# Side-chain changes in a minibinder against Kiloniella thymidylate synthase

The target was thymidylate synthase from Kiloniella.

Target sequence: MFYVDKENYTEIDEKKSRFISYLMPISSFENRLNELREEYKKANHHVWAFRRFNQYDQVEEGSSDDGEPAGTSGPPTLKVLQGNSLINTAVITVRFFGGTKLGTGGLVRAYSESVKQVIQNATPKAYVKLQQQTLSLPFKSISHAEYLCDQIGIKIIHKDFGADGATFQIEGIEEKISMLLEQLNLR

Starting binder sequence: MRLDPRAAVRILLPDPDGDGDDDDWFELRGATLAALRANIPRYERRAERYADRNPGASRFFRDLLRELR

Predicted structure:
Amino acid sequence: MFYVDKENYTEIDEKKSRFISYLMPISSFENRLNELREEYKKANHHVWAFRRFNQYDQVEEGSSDDGEPAGTSGPPTLKVLQGNSLINTAVITVRFFGGTKLGTGGLVRAYSESVKQVIQNATPKAYVKLQQQTLSLPFKSISHAEYLCDQIGIKIIHKDFGADGATFQIEGIEEKISMLLEQLNLR
Amino acid sequence: MRLDPRAAVRILLPDPDGDGDDDDWFELRGATLAALRANIPRYERRAERYADRNPGASRFFRDLLRELR
């Protein structure tokens, strides 16, 4: 999965309509939508889509056609985000009608192309979800746990030594943490 | 959890067995309270089904059940 850490935008023209697509981090989405609606009050439509991780660690997706014919703009925008594996990312496309009707197929193509171009102009970064976990170890296991963390590629953030052993705070991807626990016979 | 009837929002729910079956979707748009309550047994099964492999999805359904009851 990939994400963007800053906003960028592009503009295309199709049959005299203008489409301006803004690609942004999900954290900016609500404020930017309000700002763009105020800046472009005369725009016909403020179409949007997003993909994010929610508070349940599930992928949540949303879209809006914002008064375009149903399914012609929001869903095509979301489909481009899906096809680029973008997460924690939103797009807002502002459209100004130019006097020539595009039809439903033309709208789908224009919104999709505008979103593809803004993504092409972006520098998406790899999204890596790191987990933190506490590991309780008897003294006899400490050296083995340190060795395995190094070999597997798990970071030991903190070590706390007590009377009966050690507590490690570790950080890594979920799959690597699971591998560590299996090799330590803790699962 | 916020319900917004104007937005088409959905949550992706991976197959809890991880064997490559089709992923599922949960969408709240346009759902009535009566329709959601009629599905309480389905949400109970999903909360249990996800408990080990996708605790986040399990928590989602447990929270949904709390709102419906």

All structures and binding outcomes described here were predicted computationally, and none was measured experimentally.

## The first strand and the N-terminal loop

The first mutant combined V9→E + L12→F + F60→W. In the starting binder, which served as the initial template, V9 rested against target E60 and F60 against target Y56. L12 made a backbone hydrogen bond with target V59 and packed against target V59 and E61. The mutant was predicted to lose much of its affinity and was discarded. It could not be placed reliably on the target. A carboxylate beside target E60 or crowding by the larger rings may have been responsible.

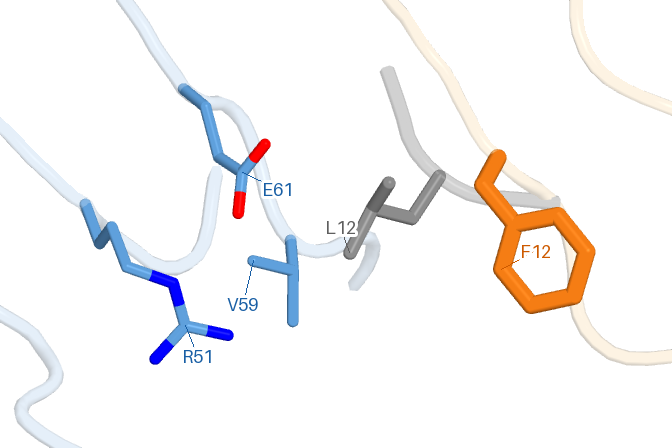
L12→F laid onto the template's pose beside target R51, V59 and E61, with the old side chain gray, the new one orange and target residues blue. The close-ups each come from a single predicted structure, whose polar contacts are dashed; the text follows the consensus of the predictions, so the two can differ.

The change A8→V altered a first-strand residue whose backbone was hydrogen-bonded to that of target S63. The predicted interface was better than the template's, and this mutant became the template. Valine kept the same bond and added no contact, so the contacts did not explain the gain.

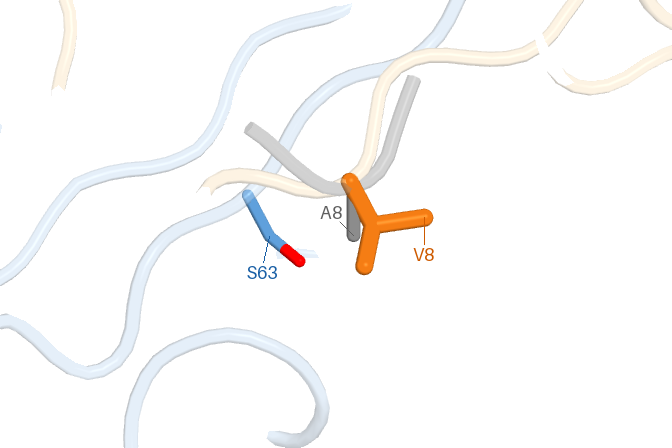
A8→V beside target S63.

In L3→F + D4→V + R10→Y, the original loop residues lay against target W48 (L3) and bonded to target S64 near the like-charged D66 (D4). R10 held target E61 by both a backbone hydrogen bond and a salt bridge. Computed affinity fell far below the template's. No dependable pose emerged, plausibly because valine has no hydrogen-bonding side chain and tyrosine no positive charge.

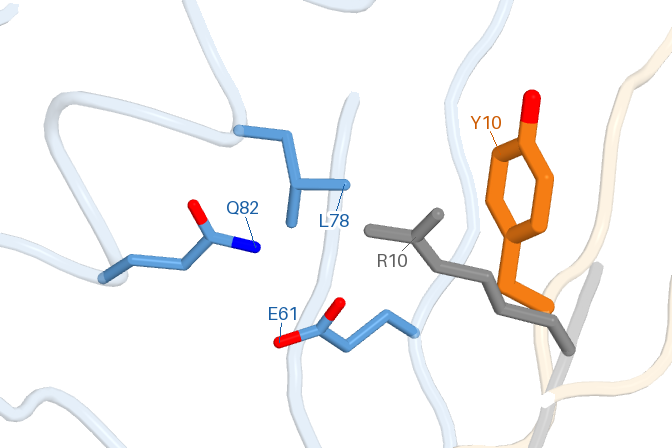
R10→Y with target E61, L78 and Q82.

The pair L3→F + V8→D replaced the leucine touching target W48 and the valine paired with target S63. Predicted binding suffered relative to the template. The pose shifted: F3 found no stable partner and D8 kept the backbone bond, while binder I11 and W25 gained packing against target E60 and E61, respectively. Lost tryptophan packing or added negative charge near an acidic stretch of the target could have contributed.

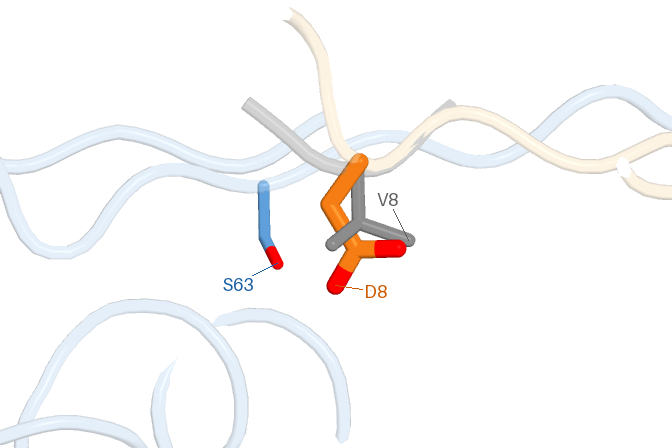
V8→D beside target S63.

## The second helix and the strand's flanks

The next mutant carried P14→Y + R59→M. Binder P14 only grazed target Q58, whereas R59, in the second helix, bonded to the backbone of target Q55 and lay against target Y56. Introduced into the template, the pair was a large setback for modelled binding. The binder's position became uncertain. Methionine cannot reproduce arginine's hydrogen bond, although removing the proline may also have disturbed the end of the strand.

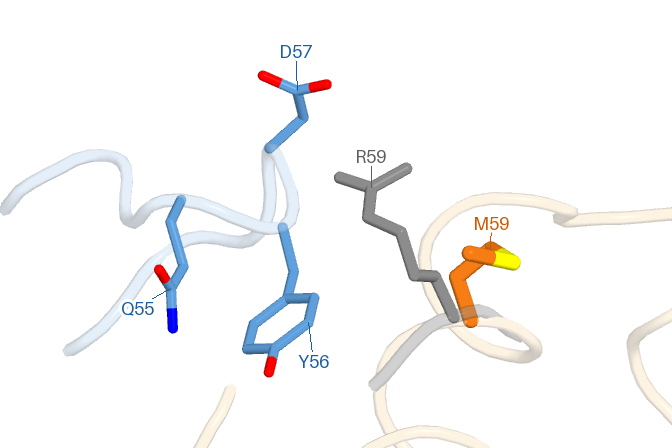
R59→M laid onto the template's pose, with target Q55, Y56 and D57.

The single change R6→H concerned a loop residue with no persistent target contact. The mutant showed poorer predicted binding than the template. Histidine brushed target S63 and S64, contacts too light to account for the decline.

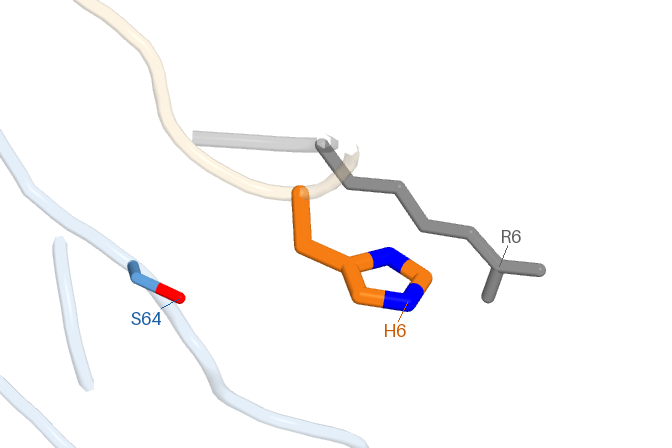
R6→H near target S64.

With F60→M, a flexible side chain replaced the helix ring that rested on target Y56. The mutant was expected to keep roughly the affinity of the template, which was retained. Methionine still met target Y56, and binder I11 gained contact with target E60. Hydrophobic packing here apparently did not require an aromatic ring.

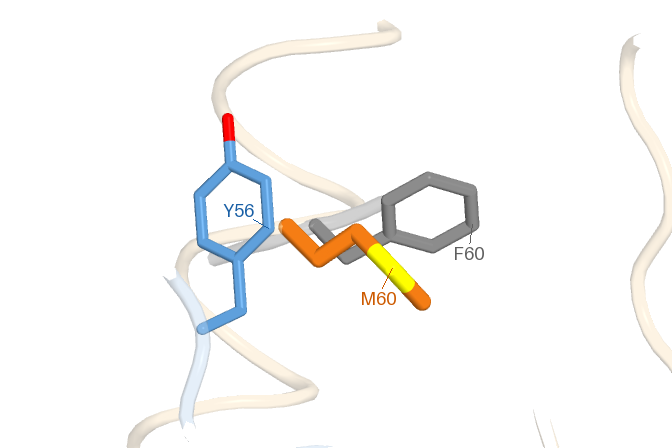
F60→M against target Y56.

The changes V8→N + E27→D involved the backbone partner of target S63 and a second-strand residue without lasting target contact. The predicted interface was about equal to the template's, and neither change was adopted. N8 preserved the backbone bond, and binder W25 came to rest on target E61. The pairing at position 8 thus seemed to tolerate a neutral polar side chain.

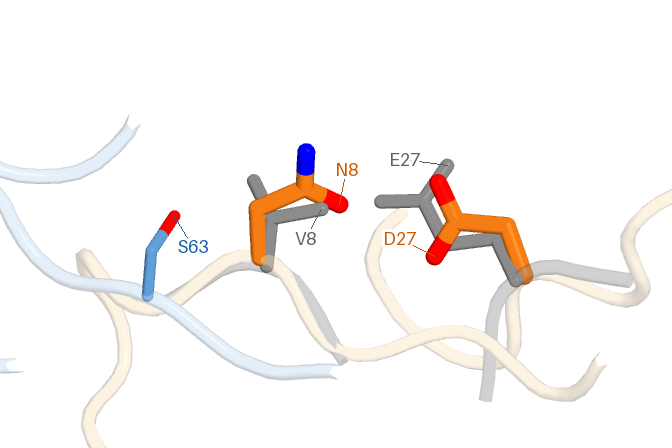
V8→N + E27→D, shown with target S63.

## Around target Q58 and the loop at D65 to G67

The change I11→T put a smaller, polar residue where the binder's isoleucine had packed against target Q58. Modelled affinity decreased sharply relative to the template. No reliable complex was obtained. Because threonine retains the β-branching that suits a strand, the loss probably reflected isoleucine's greater hydrophobic bulk.

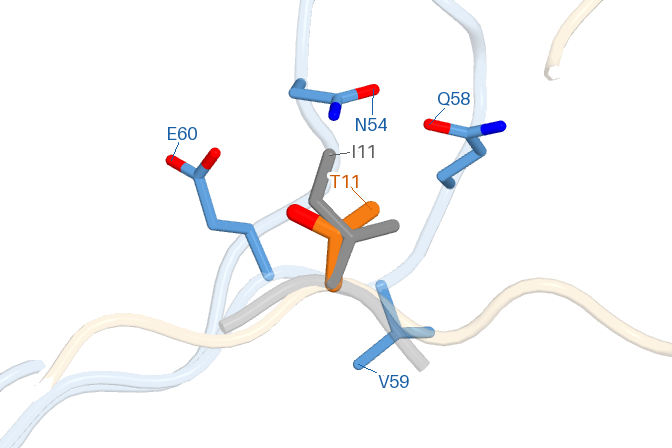
I11→T among target N54, Q58, V59 and E60.

The combination R6→H + V8→N + L13→F followed. Neither R6 nor L13 had engaged the target consistently, while V8 paired with target S63. Predicted binding improved, and all three changes entered the template. F13 packed against target Q58, N8 kept the backbone bond, and H6 skimmed target S63, S64, D65 and G67. Elsewhere, binder M1 reached target F29 and W48 and I11 reached target E60, while L12 lost its packing on target V59. The new ring was a plausible contributor, since R6→H alone had been unfavorable, but no mutant isolated it.

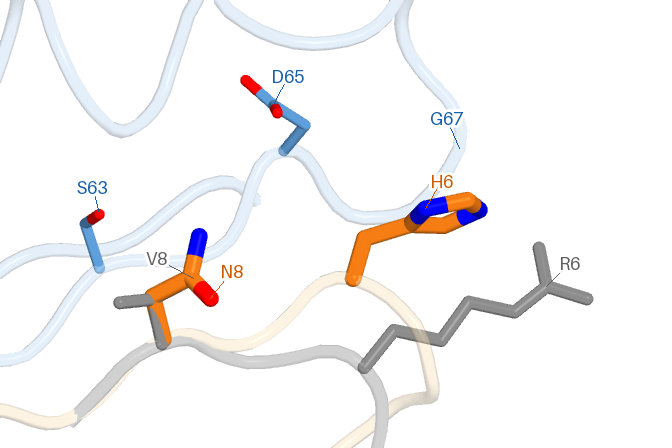
R6→H + V8→N with target S63, D65 and G67.

In the second helix, A57→N enlarged a residue that lightly touched target Y56 and Q58. The change was a major setback for predicted binding compared with the new template. The mutant had no well-defined placement, which suggested that the site left little room for a larger, polar group.

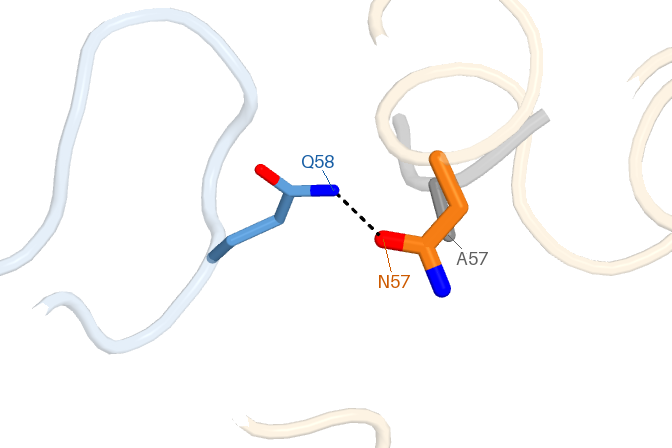
A57→N beside target Q58.

Another mutant carried H6→R + N8→G + G56→R. H6 had skimmed target S63 to D65 and G67, N8 had paired with target S63, and G56 had grazed target Y56 and Q58. It showed far poorer computed binding than the template. In a shifted pose, R6 approached the like-charged target R37, G8 kept the backbone bond, and R56 only brushed target Y56 to Q58. Binder L12 regained packing on target V59, but M1 left target F29 and W48, and D4 lost its bond to target S64. Repulsion, a more flexible strand and added bulk on the helix were all possible causes.

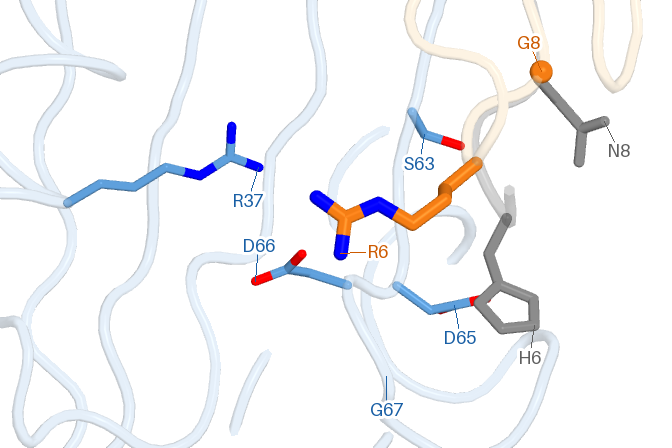
H6→R + N8→G with target R37, S63, D65, D66 and G67.

## The periphery and the central contacts

The pair L3→F + N39→Q altered a loop leucine by then in only marginal contact with target W48, and a first-helix residue with no regular target partner. The mutant was predicted to gain affinity and became the template. Neither new side chain held a stable contact with the target, leaving the gain unexplained.

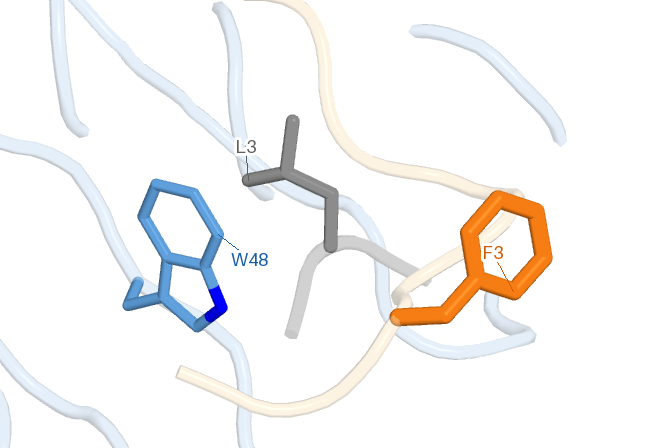
L3→F near target W48.

The changes L12→I + R59→E + D63→P spanned strand and helix. L12 paired with the backbone of target V59, R59 bonded to target Q55, and D63 bonded to target Y56, against which both helix residues packed. The predicted interface was far worse than the template's. The mutant could not be positioned with confidence. Proline may have broken the helix, and glutamate may have been repelled by target D57; the isoleucine's effect could not be separated from theirs.

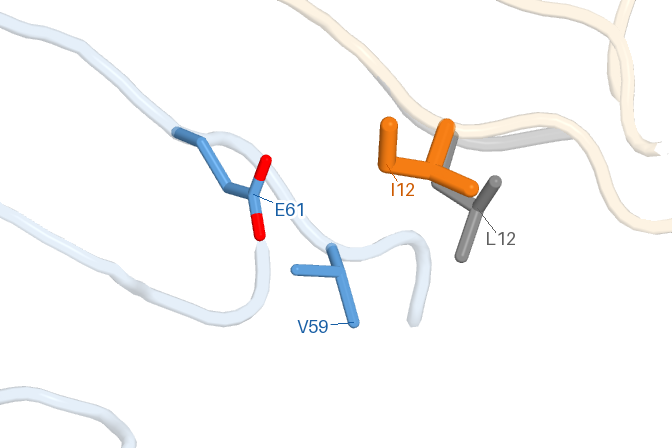
L12→I with target V59 and E61.

In H6→R + N8→D + G56→A, the outgoing histidine now lay against target D66 and G67, N8 paired with target S63, and G56 just reached target Y56 and Q58. Expected affinity dropped steeply relative to the template. No trustworthy pose was found. Earlier combinations with aspartate at position 8, or with restored R6 and a larger residue 56, had also lost ground, so any of the three might have contributed.

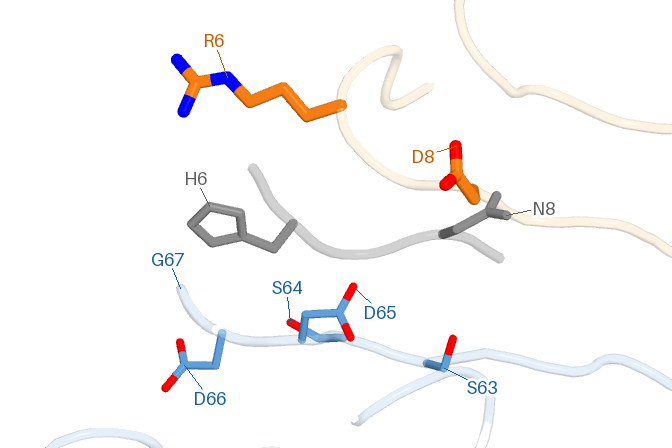
H6→R + N8→D laid onto the template's pose, with target S63, S64, D65, D66 and G67.

The pair R10→K + G56→M replaced the arginine salt-bridged to target E61 and the glycine bordering target Y56 and Q58. Modelled binding suffered greatly against the template. K10 kept the backbone bond but not the salt bridge. M56 packed against target Y56 and binder L12 against target V59 and E61, yet W25 left target E61 and R59 lost its bond to target Q55. Lysine may have lacked arginine's reach, or methionine may have displaced the helix.

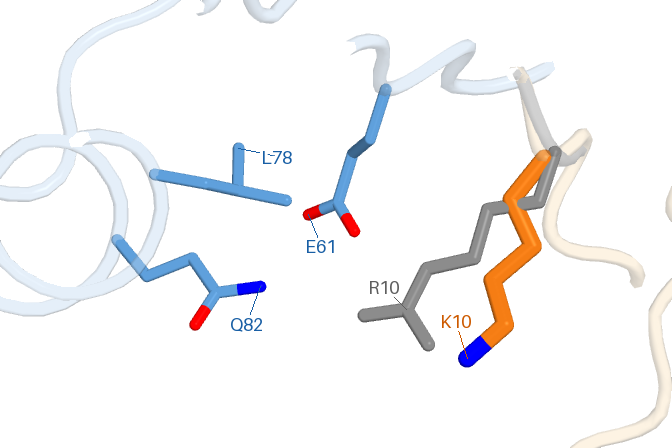
R10→K with target E61, L78 and Q82.

## The interface as a whole

The best design carried L3→F + R6→H + A8→N + L13→F + N39→Q. It was predicted to bind far better than the starting binder, with moderate confidence in the modelled interface.

Final binder sequence: MRFDPHANVRILFPDPDGDGDDDDWFELRGATLAALRAQIPRYERRAERYADRNPGASRFFRDLLRELR

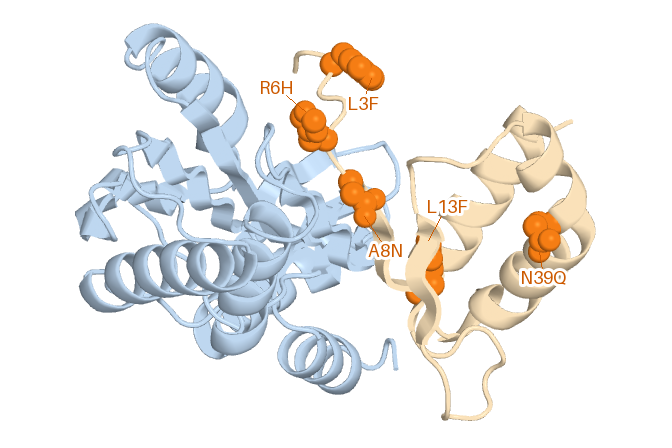
The whole final complex, with the target pale blue, the binder pale orange and side chains that differ from the start as orange spheres.

The predictions favored a binder strand whose positions 8, 10 and 12 paired with the backbone of target S63, E61 and V59. Along it, they favored valine or asparagine at 8, arginine at 10 for the salt bridge, and hydrophobic V9, I11 and F13 over target E60 and Q58. In the loop, M1 and A7 covered target W48, D4 bonded to target W48 and S64, and H6, adopted only in combination, met target D66 and G67. On the helix, target Y56 was best served by hydrogen-bonding R59 and D63 around phenylalanine or methionine at 60, with small residues at 56 and 57.

The predictions most clearly disfavored threonine at binder position 11 and asparagine at 57. With less certainty, because the changes came in groups, they also argued against acidic residues at 8, 9 or 59, replacing R10, enlarging G56, and placing proline in the second helix.